A lone cysteine sits in a loop of our target, a DJ-1/PfpI domain-containing protein from Bacteroidota, at a site rich in prolines, glycines and aromatic rings.

Here is the target: MSDYDAVFIPGGAWYPDNLRYDKDVIKFIRDFNQSGKLIAAICHAPVVLASADILKGRKLTGYWNIQVDLKNAGATVLEQPVVTDGNLITSRHPIDVADFSRAVEGRLRKK

And here is the antibody Fv we start from: VH: EVQLVESGGGLVQPGGSLRLSCAASGFTFSDHSMTWVRQAPGKGLEWIGYIFIEYDKSYYASWAKSRSTISRDTSKNTVYLQMGSLRAEDMAVYYCARLSDIGLMVIDAWGQGTTVTVSS VL: AIRMTQSPSSFSASTGDRVTITCQASESFLFLESWYQQKPGKAPKLLIYYASMLQSGVPSRFSGSGSGTDFTLTISSLQPEDFATYYCAQSDLSRDAQEVFGGGTKVEIK

Modelled complex:
């Protein structure tokens, strides 16, 4: 984790909810975001970013049920398959994976 | 208790079709995406397809795509697999399975399977 | 499509042995890895998801590790009830939503 050029946070309703409680994970996410390295999050995973307090003024998306929570955390939430905002790439669900994977792959090539 | 009960197996002729049903109970059916997986005699597991609750979108393995349809009826708590153009290699136990809400595409519950035999 | 190579295809071991099963994917990009146990005549059972997360109710002697293309399931002290076939699986997010299973590893108790 500490030497990675990117981090991918997978979804599910409960896995991200468990991760967001872990203070070491939250610190890692904050530090990783400050470094400018790619953070890719899909489905419910953006709740981890909300807990890391890095969403104010950022553009993103996520699973439909959590979009209101992301907005309340200070994000501009876009209802679309994939959102790229600097080092942050987010997507709604595996049904959007073609768009998501293309965006992630494109970002990794530009590094 | 989560239960998935497959039915509709049996003897089919080459070139024929199958329509399998999977009755679900013990959980909120409309909250869980589903998958079908098969296992030929003495062979390993082979994924067939998903059906996601999101827009009822379905995805298939490349070999299954042209001749398979996965659908569901939430009023009956049932997921279906239809497959045509059956061949000897389609002889297998067919499992339906549930995707967990713990993670993405995590299969956490399986039915007991229904056997399809293809005679020639 | 991704291919999964699972090693070994079978082997015999004694109660108490440390058992290691490996799984190698042909590609490494946006994949989520799982392990399943199947006893003869039974449906598969989930052991590990996301490479290392232990499913509820699974004994702690089971562990998973790995990243990229190389994944390992370890049974720290083999028990008689662990006689089974084990499958790795990759949930592929790189193109379409796809699932691919390894060929299986049959563990036989001596």
């Amino acid at each position: 984790m500490s030497d990675y050029d990117a981090v991918f946070i997978p979804g599910g309703a409960w896995y991200p909810d468990n991760l967001r409680y872990d203070k070491d994970v939250i610190k890692f996410i904050r530090d990783f975001n400050q470094s400018g390295k790619l953070i890719a999050a899909i489905c419910h995973a953006p709740v981890v970013l909300a807990s890391a307090d890095i969403l104010k003024g950022r553009k993103l998306t996520g699973y439909w049920n959590i979009q209101v929570d992301l907005k309340n955390a200070g994000a501009t939430v876009l209802e679309q398959p994939v959102v790229t905002d600097g080092n942050l790439i987010t997507s709604r669900h595996p049904i959007d994976v073609a768009d998501f994977s293309r965006a992630v792959e494109g970002r990794l090539r530009k590094k | 208790e989560v239960q998935l009960v497959e039915s509709g197996g049996g003897l089919v002729q080459p070139g024929g079709s199958l329509r399998l049903s999977c009755a679900a109970s013990g959980f909120t059916f409309s909250d869980h995406s589903m998958t079908w997986v098969r296992q030929a005699p003495g062979k390993g597991l082979e994924w067939i397809g998903y059906i996601f609750i999101e827009y009822d979108k379905s995805y298939y393995a490349s070999w299954a795509k042209s001749r398979s349809t996965i659908s569901r009826d939430t009023s009956k708590n049932t997921v279906y697999l239809q497959m045509g153009s059956l061949r000897a290699e389609d002889m297998a136990v067919y499992y339906c399975a549930r995707l967990s809400d713990i993670g993405l595409m995590v299969i956490d519950a399986w039915g007991q399977g229904t056997t399809v035999t293809v005679s020639s | 499509a991704i291919r999964m190579t699972q090693s070994p295809s079978s082997f015999s071991a004694s109660t108490g042995d440390r058992v290691t099963i490996t799984c190698q994917a042909s590609e490494s990009f946006l994949f989520l890895e799982s392990w399943y146990q199947q006893k003869p005549g039974k449906a598969p059972k989930l052991l590990i998801y996301y490479a290392s997360m232990l499913q509820s109710g699974v004994p702690s002697r089971f562990s998973g590790s790995g990243s990229g293309t190389d994944f390992t399931l370890t049974i720290s002290s083999l028990q008689p009830e662990d006689f089974a076939t084990y499958y790795c699986a990759q949930s592929d997010l790189s193109r379409d939503a796809q699932e691919v299973f390894g060929g299986g590893t049959k563990v036989e108790i001596k």

Binder residues carry the label VH or VL, unlabelled residues are the target's, and numbering runs sequentially along each chain. Every structure and effect here is computed, by comparing predicted interfaces, and none is measured.

## Trial 1: VH L104T + VL L93M

VH L104 lies against that cysteine, C43, along with G11 and P94, while VL L93 touches F8, P94 and V97. The prediction flags this pair for a possible large loss of affinity. No reliable binding arrangement emerges. Threonine may be too short and polar here, but we cannot separate the mutations, and both are dropped.

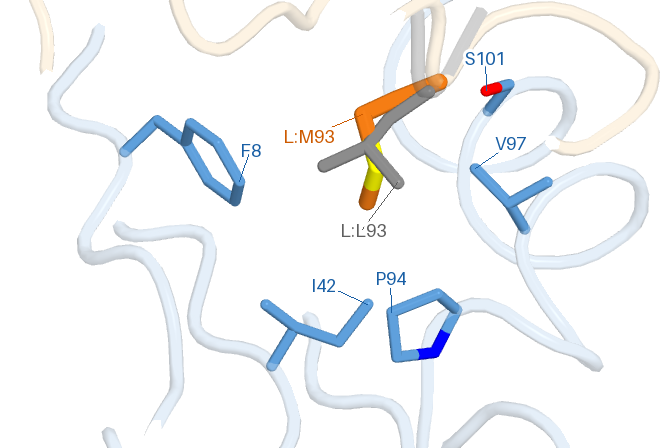
VL L93M, with the old side chain gray, the new one orange, and target residues including F8, P94 and V97 blue. Only one of the repeated predictions is pictured each time, with dashes for its possible hydrogen bonds; the text follows the consensus of the predictions, so the two can differ.

## Trial 2: VL L32Y + VL S94T

VL L32 rests on P10, and the backbone of VL S94 hydrogen-bonds to S101. Compared with the working design, still our starting Fv, predicted binding is judged far worse. The threonine keeps the bond and the tyrosine adds F8, but VL L93 loses F8 and P94. Perhaps the larger ring crowds that leucine out.

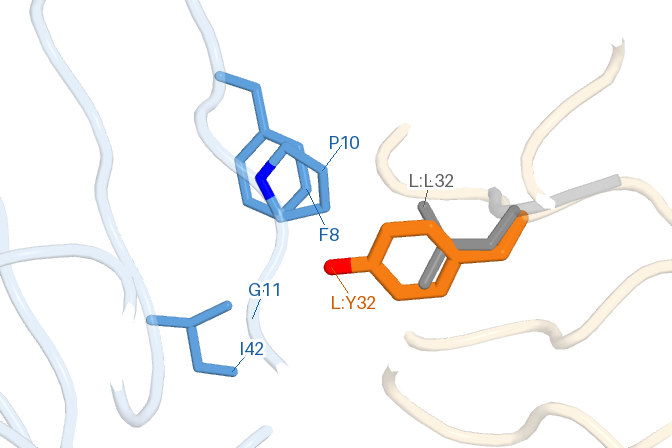
VL L32Y beside the target's F8, P10, G11 and I42.

## Trial 3: VH M105F + VL L32G

Each original residue touches a proline: VH M105 meets P94, and VL L32 meets P10. Set against the working design, this variant is a weaker predicted binder. Phenylalanine keeps P94, glycine makes no lasting contact, and VL F29 slips off S101 and V104. Removing the leucine may leave a gap, though either mutation could be responsible.

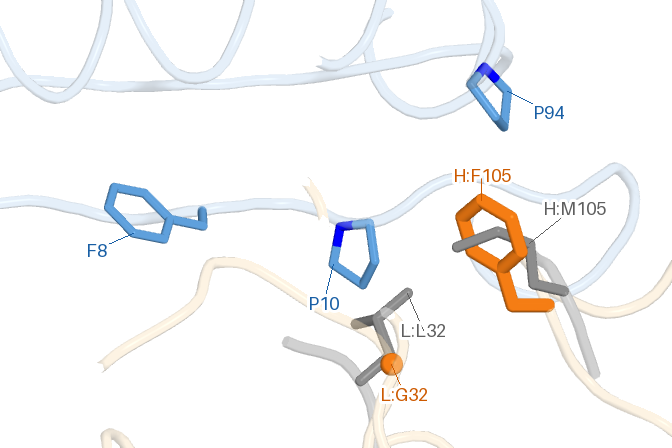
VH M105F + VL L32G with the target's F8, P10 and P94.

## Trial 4: VH E54K + VL Y50F

VH E54 hydrogen-bonds to Y63 and H93 and leans on W64. VL Y50 lies against P10 and Y15 and hydrogen-bonds to the G11 backbone. The computed flag here is a possible steep drop in affinity. The antibody sits differently, the lysine finds no stable partner, and the phenylalanine keeps its packing without the bond. Lost hydrogen bonds at either position could explain it.

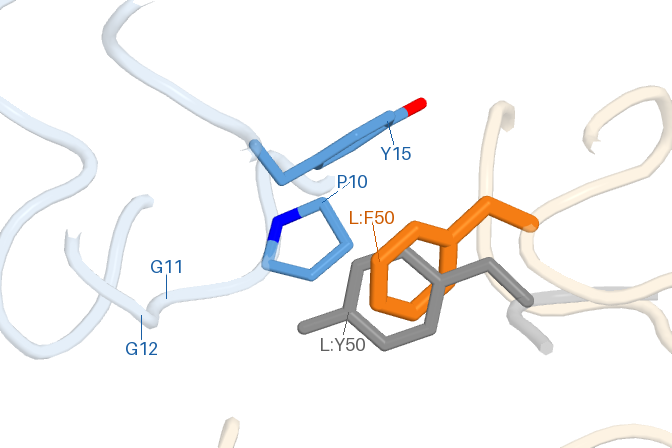
VL Y50F near the target's P10, G11, G12 and Y15.

## Trial 5: VH E54Q

Now the glutamate that bonds to Y63 and H93 changes alone, to its neutral amide. We compare it with the working design, and its modelled binding comes out far worse. The antibody cannot be placed with confidence. Since glutamine has nearly the same shape, the likely requirement is the carboxylate, for its charge or its ability to accept hydrogen bonds.

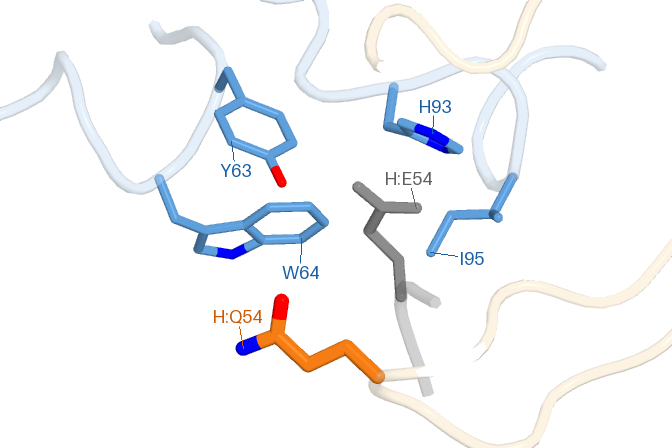
VH E54Q laid onto the earlier design's pose, with the target's Y63, W64, H93 and I95.

## Trial 6: VH L104F + VL S94R

We return to the leucine touching G11, C43 and P94, and the serine whose backbone bonds to S101. Beside the working design, this variant is expected to bind much more weakly. There is no dependable complex to inspect. Both replacements are bulkier, so crowding is plausible at either position.

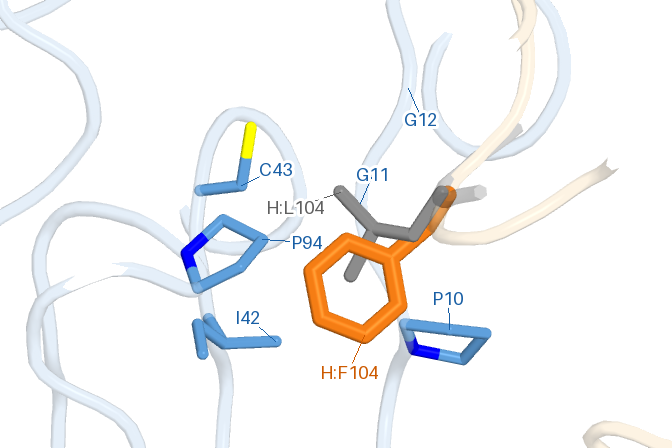
VH L104F among target residues including G11, I42, C43 and P94.

## Trial 7: VH Y55F + VL Y49D

VH Y55 contacts W64 and I95, while VL Y49, in the framework, only grazes Y15. The prediction raises a flag for possible affinity loss. Phenylalanine keeps the tyrosine's partners, and aspartate holds nothing steadily. In CDR-H3, backbone bonds to A13 and W14 pass from VH D101 to VH I102. That shift may be the cost, but we cannot assign it to one mutation.

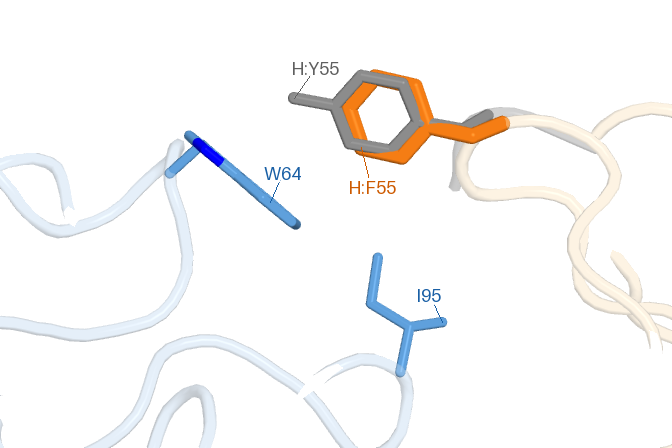
VH Y55F with the target's W64 and I95.

## Trial 8: VH L104M

This time the leucine against G11, C43 and P94 changes by itself. Weighed against the working design, its predicted binding is judged better. Methionine keeps those partners and adds P10 and I42, although VH D101 and VH I102 lose their packing against W14. A longer, unbranched, flexible side chain probably fills this largely nonpolar pocket more completely. We carry the mutation forward into the working design.

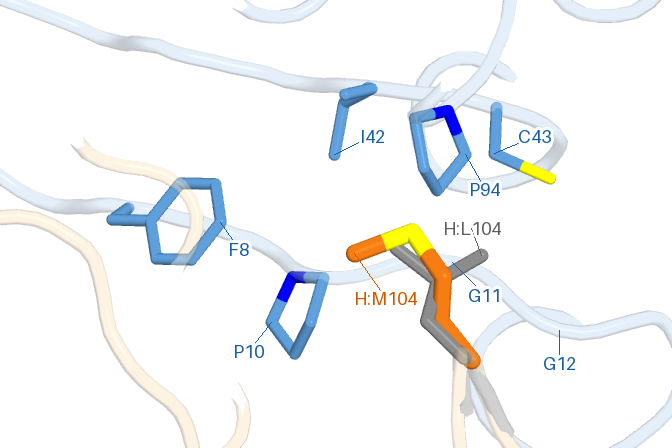
VH L104M among target residues including P10, G11, I42, C43 and P94.

## Trial 9: VL S94P

VL S94, remember, bonds to S101 through its backbone. Relative to the new working design, the variant is a far weaker binder in the prediction. The bond disappears and proline merely brushes V97. VL F29 and VL L30 also lose S101, and VL L93 loses F8. Proline has no amide hydrogen and restricts the backbone, which likely disturbs the loop and its neighbours.

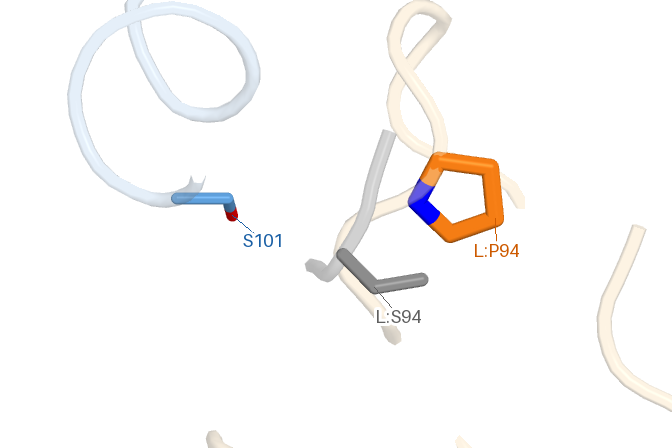
VL S94P next to the target's S101.

## Trial 10: VH Y55R + VL M53N

VH Y55 sits against W64 and I95, and VL M53 against Y15. The computed flag on this pair is a possible affinity gain. Arginine keeps I95 but leaves W64 and approaches the similarly charged R92, while asparagine scarcely reaches Y15. Those contacts do not explain the result. The benefit may be indirect, since VH E54 gains I95 and VH I102 recovers W14. Both mutations join the working design.

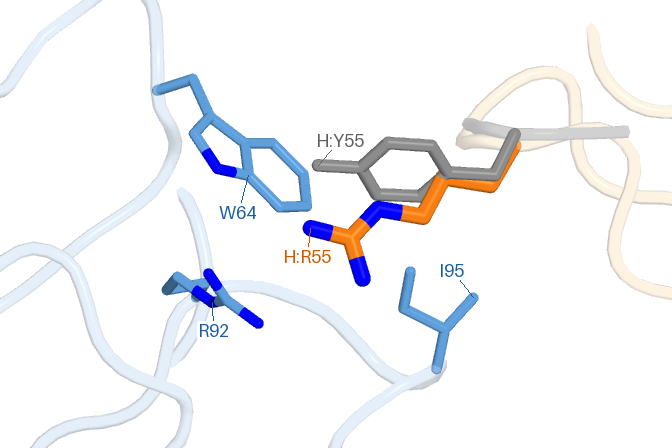
VH Y55R with the target's W64, R92 and I95.

## Trial 11: VH F52N + VL F29I

VH F52 covers H93 and I95, and VL F29 now lies along V104 and L108 on a target helix. Assessed against the updated working design, modelled binding is much worse. The prediction settles on no trustworthy arrangement. Losing a broad aromatic surface at either position could be the reason.

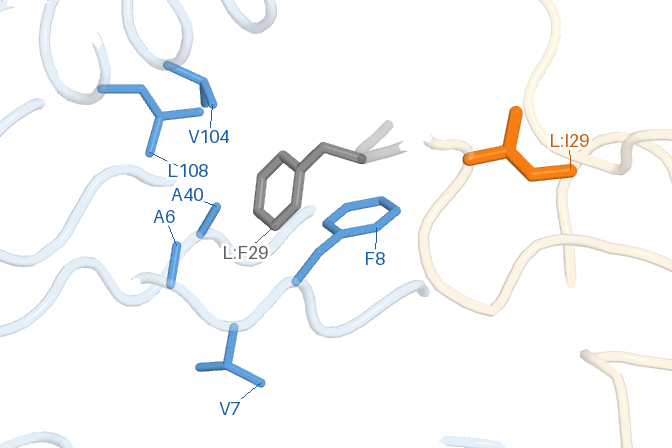
VL F29I laid onto the earlier design's pose, near target residues including F8, V104 and L108.

## Trial 12: VH M104L + VL F29I

Here VH M104, touching P10, G11, I42, C43 and P94, reverts to leucine, and the ring on V104 and L108 again becomes isoleucine. Set against the working design, this is predicted to be a much weaker binder. Leucine gives up P10 and I42, isoleucine only skims L108, and VH M105 loses P94. The reversion probably contributes, given trial 8, and isoleucine may be too short for the helix.

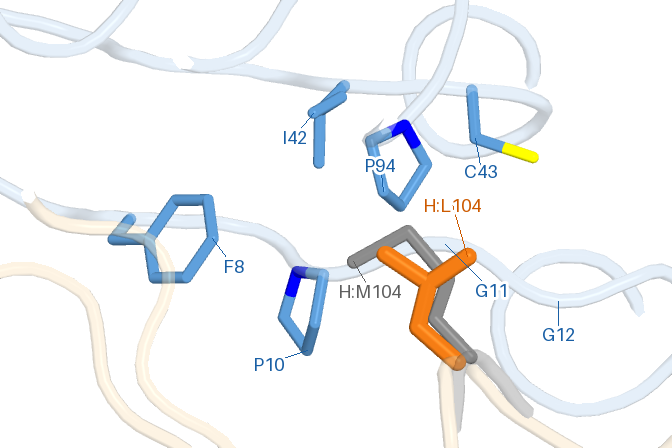
VH M104L among target residues including P10, I42, C43 and P94.

## Trial 13: VH D101Y + VL F29W

VH D101 makes backbone-to-backbone bonds with A13 and W14 and rests against the latter, while VL F29 contacts V104 and L108. This pair is flagged for a possible loss in predicted affinity. Tyrosine preserves the aspartate's contacts, but tryptophan leaves V104 and L108 and just brushes E105. That suggests the larger ring fits poorly, although it is not tested alone.

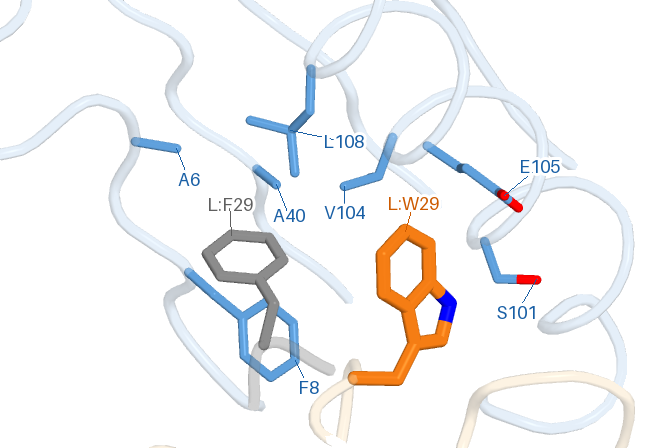
VL F29W near target residues including V104, E105 and L108.

## Trial 14: VL Y49K

This framework tyrosine makes only glancing contact with Y15. In comparison with the working design, the variant's computed binding is judged far worse. No convincing complex emerges, and so light a contact cannot explain that. Since the variant with aspartate here also falls behind, the ring may support nearby loops, or the position may tolerate charge poorly.

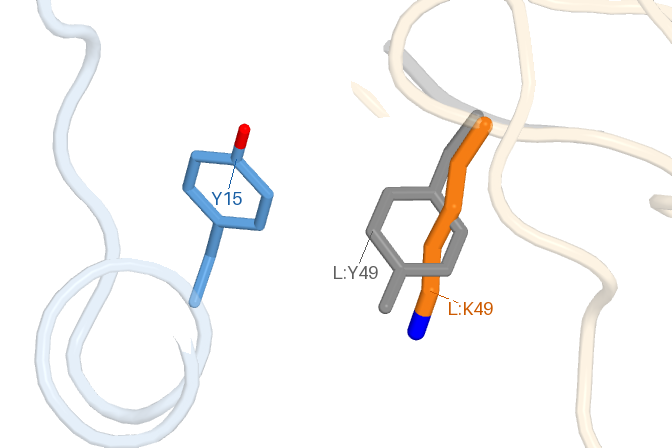
VL Y49K laid onto the earlier design's pose, beside the target's Y15.

## Trial 15: VL Y50W

VL Y50 nestles against P10 and Y15 and bonds to the G11 backbone. Next to the working design, the variant is expected to be a far weaker binder. Tryptophan retains the packing but loses the bond, as phenylalanine does in trial 4. VH M104 gains a backbone bond to G11 but leaves C43, and VH R55 loses I95. The hydroxyl probably matters, and extra bulk may add to the cost.

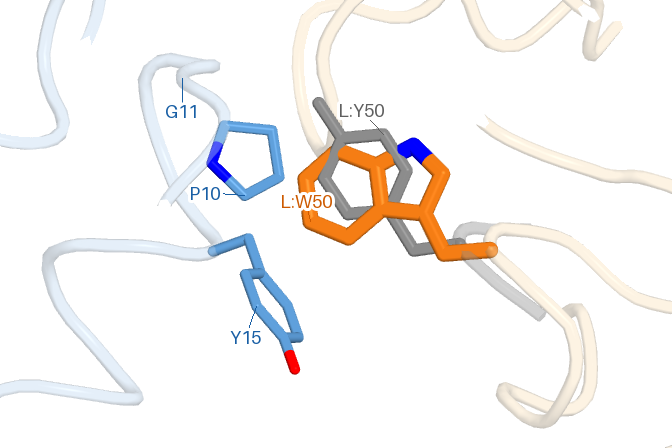
VL Y50W with the target's P10, G11 and Y15.

## What this target wants

The best design overall carries VH Y55R + VH L104M + VL M53N, and is predicted to bind better than the start, with a confidently modelled interface.

Here is its sequence: VH: EVQLVESGGGLVQPGGSLRLSCAASGFTFSDHSMTWVRQAPGKGLEWIGYIFIERDKSYYASWAKSRSTISRDTSKNTVYLQMGSLRAEDMAVYYCARLSDIGMMVIDAWGQGTTVTVSS VL: AIRMTQSPSSFSASTGDRVTITCQASESFLFLESWYQQKPGKAPKLLIYYASNLQSGVPSRFSGSGSGTDFTLTISSLQPEDFATYYCAQSDLSRDAQEVFGGGTKVEIK

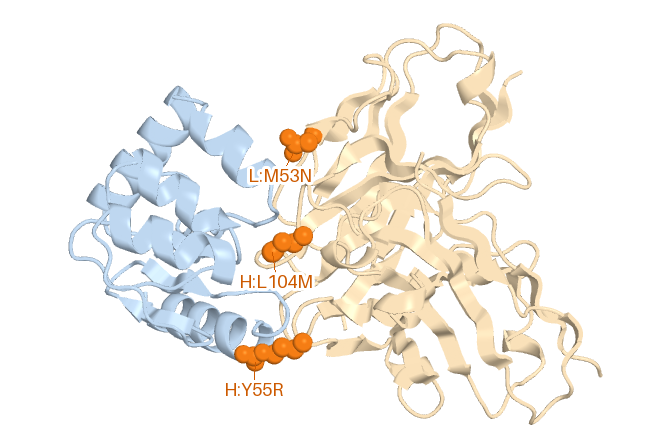
The final complex, with the target pale blue, the binder pale orange, and side chains that differ from the start as orange spheres.

The predictions favor a flexible, nonpolar methionine at VH 104, reaching P10 and I42 beside C43. They also favor specific hydrogen bonds: glutamate at VH 54 for Y63 and H93, tyrosine at VL 50 for G11, and a backbone at VL 94 that can bond to S101.

Evidence from paired mutations is less certain, but supports phenylalanine at VH 52 and VL 29, leucine at VL 32 and VL 93 around F8, and VH R55 together with VL N53. The changes to avoid, by these predictions, are removing the negative charge at VH 54, swapping the ring at VL 50, putting proline at VL 94, and introducing a charge at VL 49.